Walking through designed changes in a small helical binder

The target is a protein of the C_GCAxxG_C_C family from Desulfovibrionaceae, and the sequence used here may be one domain of it. The binder is a minibinder, a small designed protein of 84 residues.

Target sequence: MNGKKARYHFDQGYMCAESVLLAICEAEQIDSPCVPAIATAFCSGISRTKGLCGALTGGIMGISLIHGRTKPSKSHEACYELTRLLTEHFQNKYKTDNCFELTNCDFSTSEGSKKFKIDGLKEKICLNLVEEVTDYTLELLRLQKEN
Starting binder sequence: NNFEFEPDMTPEEAELVRRIKAAEKRIYAYIRRLLELSRSGDDSEETRREIERILRELREENARQKGLQAEFRRLKRERLAKQN

Modelled complex:
Amino acid sequence: MNGKKARYHFDQGYMCAESVLLAICEAEQIDSPCVPAIATAFCSGISRTKGLCGALTGGIMGISLIHGRTKPSKSHEACYELTRLLTEHFQNKYKTDNCFELTNCDFSTSEGSKKFKIDGLKEKICLNLVEEVTDYTLELLRLQKEN
Amino acid sequence: NNFEFEPDMTPEEAELVRRIKAAEKRIYAYIRRLLELSRSGDDSEETRREIERILRELREENARQKGLQAEFRRLKRERLAKQN
Repeated sequence: MNGKKARYHFDQGYMCAESVLLAICEAEQIDSPCVPAIATAFCSGISRTKGLCGALTGGIMGISLIHGRTKPSKSHEACYELTRLLTEHFQNKYKTDNCFELTNCDFSTSEGSKKFKIDGLKEKICLNLVEEVTDYTLELLRLQKEN
Repeated sequence: NNFEFEPDMTPEEAELVRRIKAAEKRIYAYIRRLLELSRSGDDSEETRREIERILRELREENARQKGLQAEFRRLKRERLAKQN
């Protein structure tokens, strides 16, 4: 259900990582002045460098906001375990976690950006990715809390 | 609540930390399995029964871990109080 909020944000002009992070923070009732700004660089496959999918990194940032640490004396185990479960799910479902491999668009070029728009790849691929990652991440977080 | 090994721990405290960490690994394995089943698209009675069984195991493991954590906190408080 909250994955549709990520789709809504993406449709309103936020980008993939921003949309996922916003939706997670809304569901978890987190109000941070760094959200969604900390996600911006991860959009477009890490700023058009053919890096990780922004939907995935948005989910990872969401986990980290809740389970990350601010002191080196604190444990990272919950954060790492939840992140591992999310990344393994993503890779199992989509066979890659790379933006260029998912879209076949090199966003550093005008040709890649035009292909993305003309072929409707936001609607065919990326909207589904943000919805799935948001829903999966929130279910991970819910099950972790109930335990 | 940081359940990590520390230099001044008693052997009893260290054993509790080991058991807490082992329980945590089992908890995340159960979570992974629950998500695999619930998102498989298989809504058969067999799958629903397996989900219910794993939820029960997860609740029991959480209760066990919480008991271990409470015992560890108790022993640590007693040790630190004796140092004063």

The site on the target combines helical residues from Glu77 to His89 and from Glu132 to Lys145 with two loop segments, Ser73 to Ser75 and Glu146 to Asn147. Leu82, Leu85, Leu140 and Leu143 offer greasy surface, Tyr136 adds an aromatic ring, and several glutamates bring negative charge.

In the starting design, the binder's first helix does most of the work. Leu35 rests against Tyr136, Glu139, Leu140 and Leu143, Arg39 pairs with Glu132 and covers Tyr136, and Tyr28 meets Glu81, Leu82 and Gln144. Near the binder's start, Asn2 hydrogen-bonds to the backbone of Ser73. On the second helix, Leu58 and Asn62 touch Asn147.

The structures and the verdicts on binding both come from computation; nothing here has been tested at the bench. Each design below is compared with the template, meaning the best design so far.

The first design carries E24R, on helix 1. Its predicted binding is about the same, so the template stays. Glu24 only grazes the target's Glu77 and Ala78, whereas Arg24 lies against Glu77 and forms a salt bridge with it. A charge pair exposed to water often adds little, which may be why the new contact brings no predicted gain.

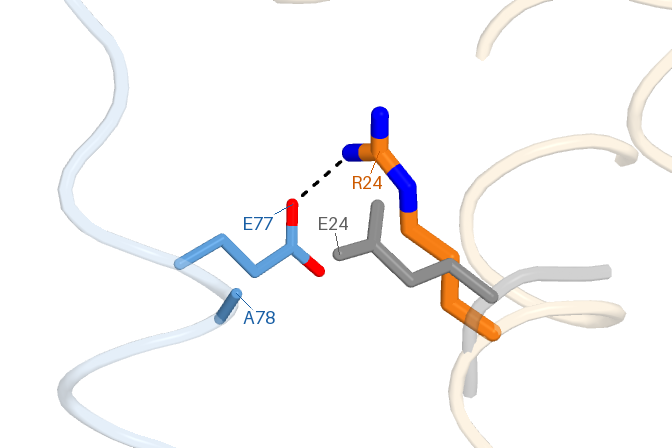
E24R near the target's Glu77 and Ala78, with the old side chain in gray, the new one in orange and target residues in blue. Here and below, any dashes link polar atoms that lie close in one sampled model; the discussion ignores those that don't recur across predictions.

Next comes Y28S, also on helix 1. This design is predicted to bind worse, and the template is kept. Tyr28 covers Glu81 and Leu82 and hydrogen-bonds to Gln144. Serine is much smaller and has no ring, so it probably cannot cover the same surface, though the model gives no reliable placement for it.

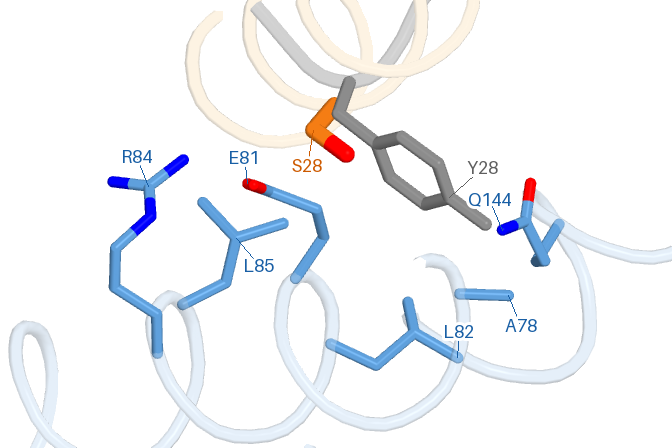
Y28S beside the target's Glu81, Leu82, Leu85 and Gln144.

R39A follows, further along the same helix. It is computed to be strongly unfavorable, far worse than the template, which stands. Arg39 holds a salt bridge with Glu132 and lies over Tyr136. Alanine has no charge to offer Glu132, a likely part of the loss in this template.

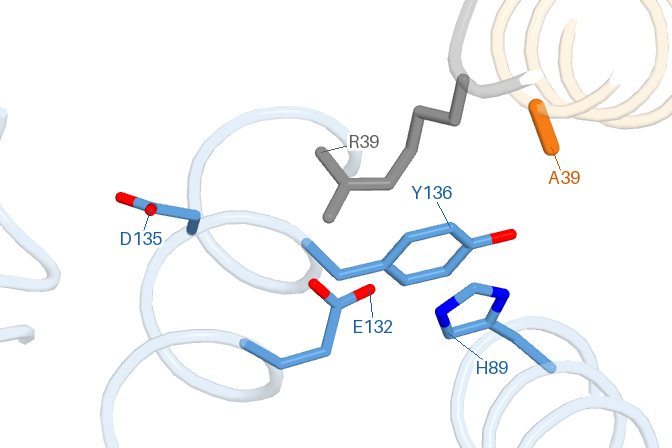
R39A near the target's Glu132 and Tyr136.

The replacement E36D shortens an acidic side chain on helix 1. Predicted binding is essentially unchanged, and the template remains. Neither Glu36 nor Asp36 makes a steady contact with the target, and the charge is the same, so a flat result is unsurprising.

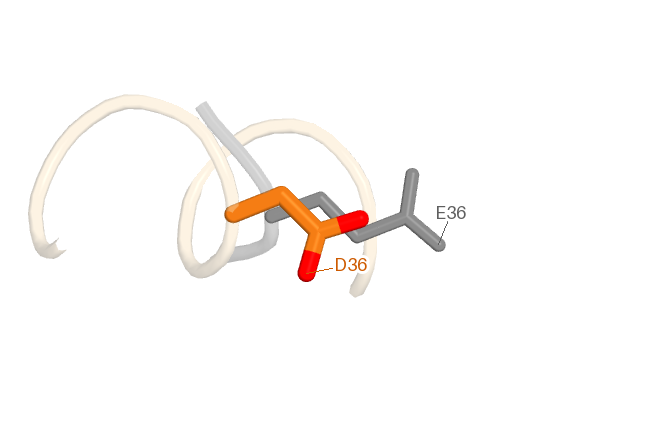
E36D, where no target residue is close enough to be drawn.

The next design combines N2D, E24Q and R39K. Predicted binding is far weaker, so the template does not change. In the template, Asn2 bonds to the backbone of Ser73, Glu24 sits at the edge of Glu77 and Ala78, and Arg39 pairs with Glu132. None of the three new side chains has a dependable modelled position, and the design alone cannot say which of them does the damage.

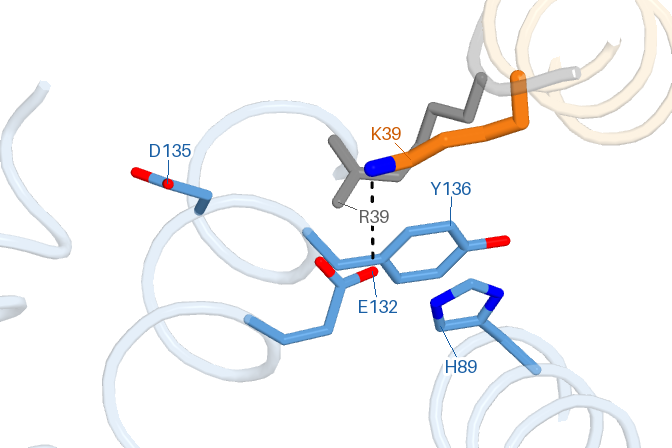
R39K, one of the three replacements, near the target's Glu132 and Tyr136.

P11E changes a residue near the beginning of helix 1. The result is a predicted tie with the template, which is retained. Neither Pro11 nor Glu11 has a steady partner on the target, so the interface has little reason to respond.

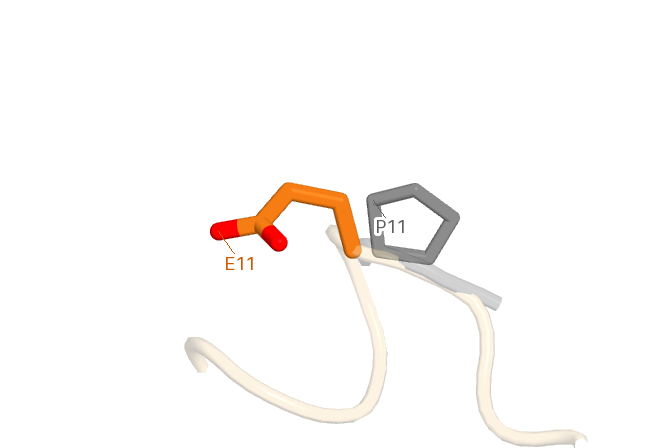
P11E, with no target residue close enough to be drawn.

L35Q puts a polar side chain at the center of the helix 1 contact. This design is predicted to bind far worse, leaving the template in place. Leu35 is surrounded by Tyr136, Glu139, Leu140 and Leu143. Glutamine is similar in length but polar, and it probably pays a cost for being buried against the leucines; its own pose is uncertain.

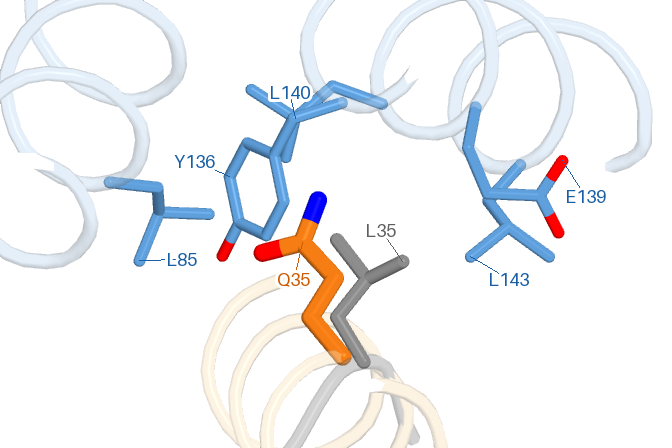
L35Q laid onto the earlier design's pose, near the target's Tyr136, Leu140 and Leu143.

R39K now appears alone. It is computed to be unfavorable, and the template holds. Lysine keeps the positive charge of Arg39, yet the model does not place it confidently against Glu132 and Tyr136. Charge alone therefore seems not to replace arginine here, perhaps because lysine lacks arginine's broad, flat end group.

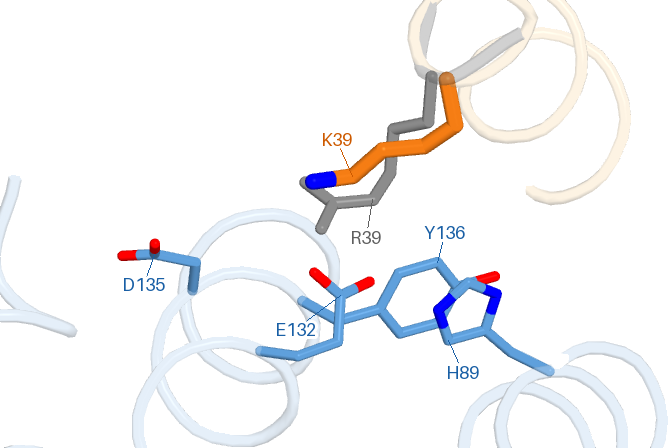
R39K on its own, near the target's Glu132 and Tyr136.

L35V trims the side chain at position 35 while keeping it nonpolar. Predicted binding is stronger, and this design becomes the template. Val35 still touches Tyr136, Glu139, Leu140 and Leu143, and the binder's Ser38 gains a hydrogen bond to Glu139. Asn2 loses its bond to Ser73 and Ile31 its contact with Leu143. A slightly smaller greasy side chain may simply fit better.

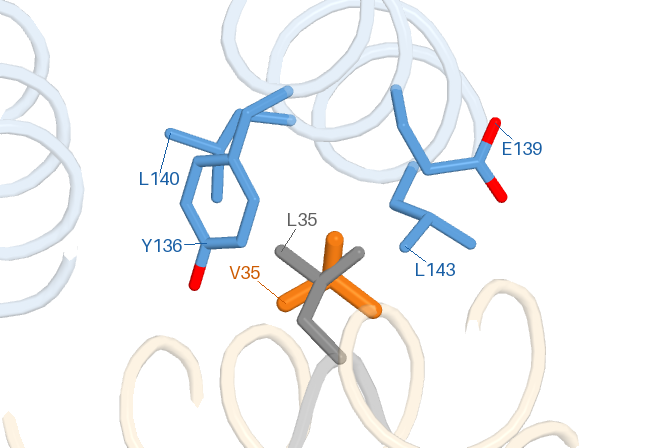
L35V against the target's Tyr136, Glu139, Leu140 and Leu143.

On helix 2, R59L exchanges a charged residue for a greasy one. The design is predicted to bind far worse, and the Val35 template stays. Arg59 has no steady target contact in that template, so the contacts do not explain the size of the drop. Losing a positive charge close to the target's Glu146 is one possible factor.

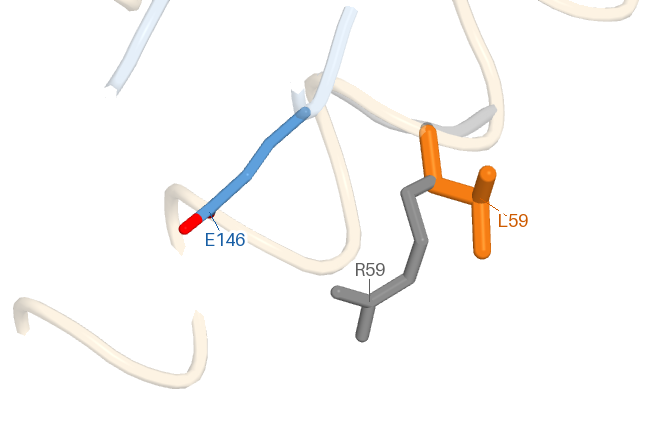
R59L laid onto the earlier design's pose, near the target's Glu146.

I27L, Y28R and R32E arrive together on helix 1. As a group they are predicted to bind worse, so nothing is carried forward. Leu27 reaches Leu143, and Arg28 pairs with Glu88 but comes near the like-charged Arg84. Glu32 gives up Arg32's salt bridge with Glu88 and sits against His89 instead. The whole binder also shifts to a different pose, so the loss cannot be assigned to any one replacement.

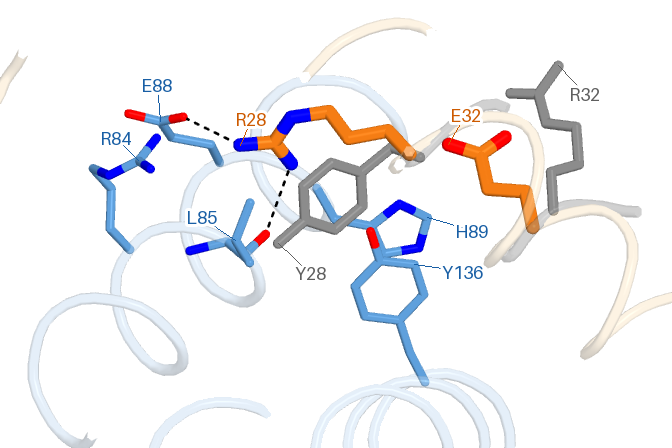
Y28R and R32E, with the old binder laid onto the new pose, near the target's Arg84, Leu85, Glu88 and His89.

L34P places a proline within helix 1. Predicted binding is far weaker, and the template is unchanged. Leu34 touches Leu143, but the larger problem is probably the helix itself: proline cannot supply the usual backbone hydrogen bond and tends to disrupt a helix from within.

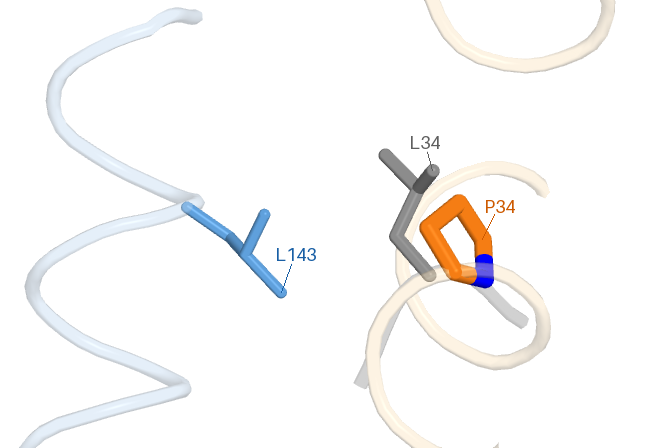
L34P laid onto the earlier design's pose, near the target's Leu143.

V35E returns to position 35 with an acidic side chain. It is computed to be highly unfavorable, far below the template, which remains. Val35 sits among Tyr136, Glu139, Leu140 and Leu143. A negative charge there would face both greasy surface and the like-charged Glu139, a plausible reason for the loss.

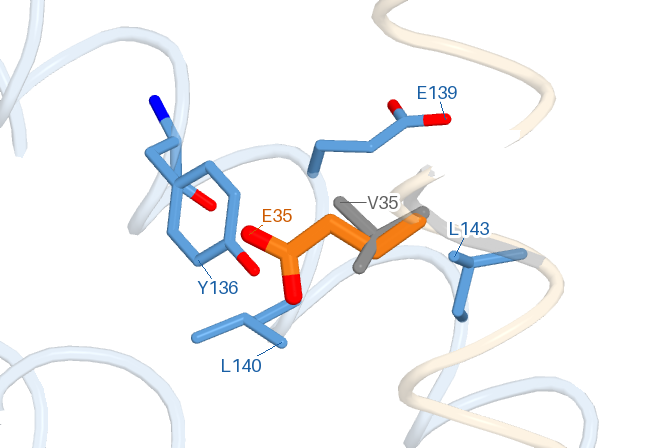
V35E laid onto the earlier design's pose, near the target's Tyr136, Glu139, Leu140 and Leu143.

R59Y tests an aromatic side chain on helix 2. The design is predicted to bind worse, and the template survives. Tyr59 makes slight contact with Asn147, and neighboring Leu58 now touches it too. These additions do not rescue the prediction; as with leucine, the positive charge is gone.

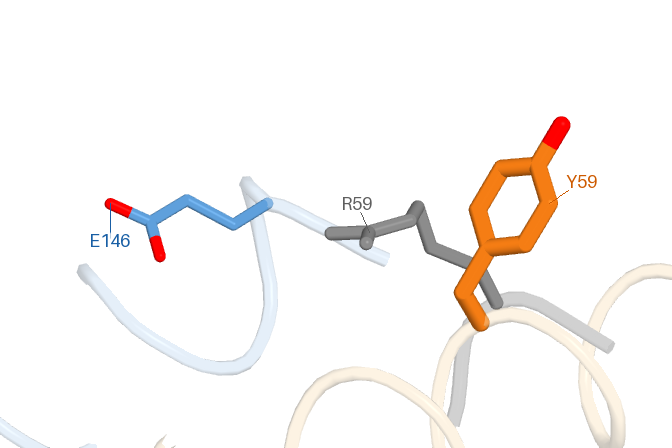
R59Y near the target's Glu146.

N62K, also on helix 2, replaces a neutral polar residue with a positively charged one. This design is predicted to bind better and becomes the new template. Asn62 rests on Asn147, while Lys62 hydrogen-bonds to the backbone of Gln144 and Glu146. Elsewhere, Arg59 gains a salt bridge with Glu146, Leu55 touches Glu146, and Ile31 meets Leu143. Lysine's longer reach probably helps it find those backbone partners.

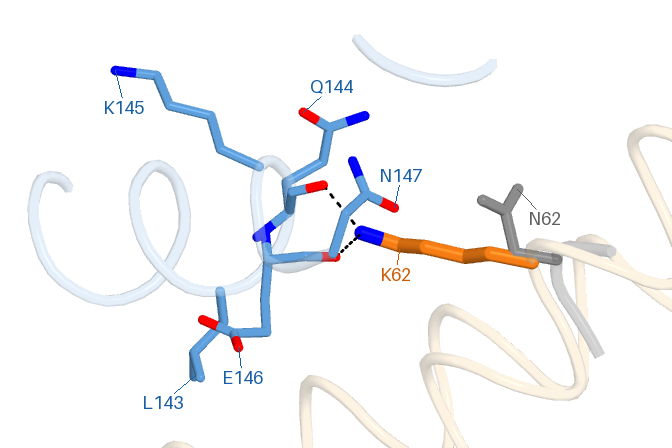
N62K near the target's Leu143, Gln144, Glu146 and Asn147.

V35A, R39A and I54L are made together. The combination is computed to be favorable and replaces the template. Ala35 and Ala39 both still touch Tyr136, though Arg39's salt bridge with Glu132 is gone; residue 54 has no steady contact before or after. Asn2 regains its bond to the Ser73 backbone and touches Ser75, while Glu36 gains a hydrogen bond to His89. R39A was strongly unfavorable alone in the starting design, so its effect appears to depend on its surroundings, and the contacts do not show which replacement helps.

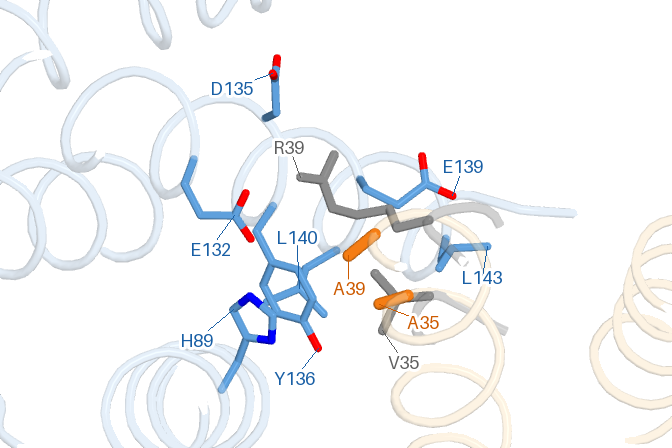
V35A and R39A near the target's Glu132, Tyr136, Glu139 and Leu140.

E36D is tried again, now in the new template. The two are predicted to bind about equally well, and the template stays. Glu36 bonds to His89 and Tyr136 here; Asp36 keeps only the bond to Tyr136. Tyr28 gains contact with Leu85 as Ile31 loses Gln144. The retained acid may be enough to hold the balance.

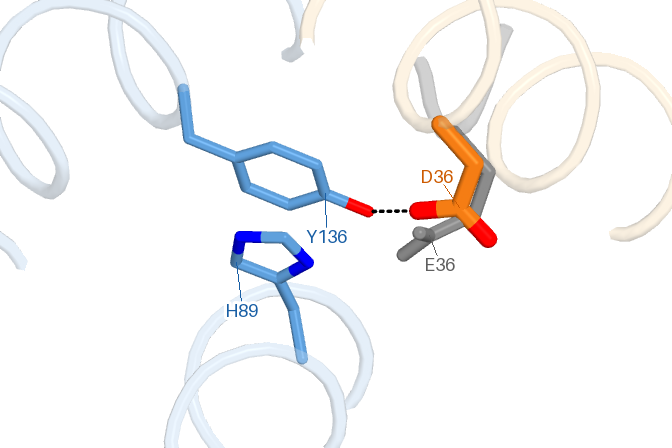
E36D in the later template, near the target's His89 and Tyr136.

R32F swaps a positive side chain on helix 1 for an aromatic one. Predicted binding is far weaker, and the template is kept. Arg32 lies along Leu85 and forms a salt bridge with Glu88. Phenylalanine could suit the leucine but cannot pair with the glutamate, a likely contributor to the drop.

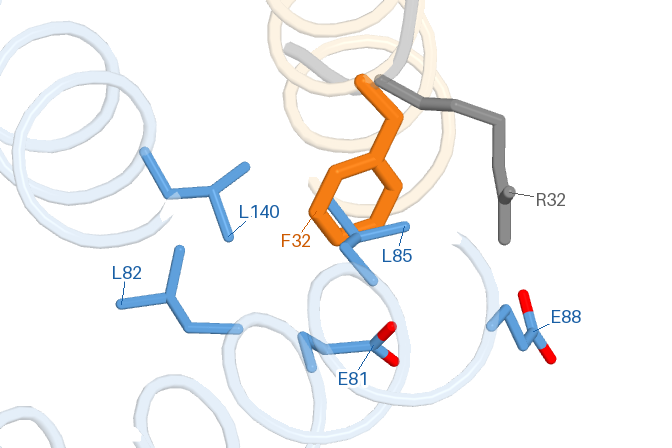
R32F laid onto the earlier design's pose, near the target's Leu82, Leu85 and Glu88.

E24D shortens the acid at position 24. Predicted binding is level with the template, which stays as it is. Glu24 lies against Glu77 despite their like charges, whereas Asp24 has no steady contact, and Ile31 loses Gln144. Giving up a contact between two acids may cost little.

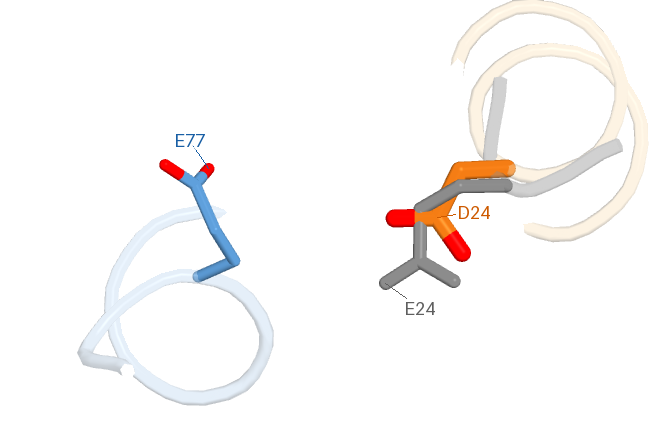
E24D near the target's Glu77.

The best design overall is therefore the template that combines L35A, R39A, I54L and N62K relative to the start. It is predicted to bind far better than the starting design, with a confidently modelled interface.

Final binder sequence: NNFEFEPDMTPEEAELVRRIKAAEKRIYAYIRRLAELSASGDDSEETRREIERLLRELREEKARQKGLQAEFRRLKRERLAKQN

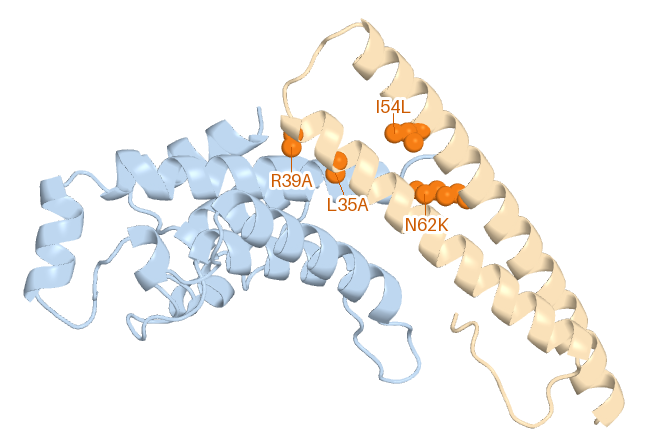
The whole final complex, with the target in pale blue, the binder in pale orange and the side chains that differ from the start as orange spheres.

What does this target want from a binder? The predictions favor a first helix that lays a nonpolar face along Leu82, Leu85, Tyr136 and Leu143. Position 35 is central: it should be nonpolar and can be smaller than leucine, with valine favored on its own and alanine only as part of a group. Glutamine and glutamate are to be avoided there. Tyrosine suits position 28 better than serine, and leucine should stay at 34, where proline is strongly disfavored.

Positive charge helps where the target is acidic. Arginine is favored at 32, near Glu88, and at 59, near Glu146, where neither leucine nor tyrosine replaces it well. Lysine at 62 is favored for reaching the loop's backbone. Position 39 depends on context: arginine beats alanine and lysine in the starting design, yet alanine is accepted alongside the later changes.

Asn2 is worth keeping for its bond to Ser73, although it was changed only in a group. Positions 11, 24 and 36 tolerate the single replacements tried, so they offer freedom more than predicted gain.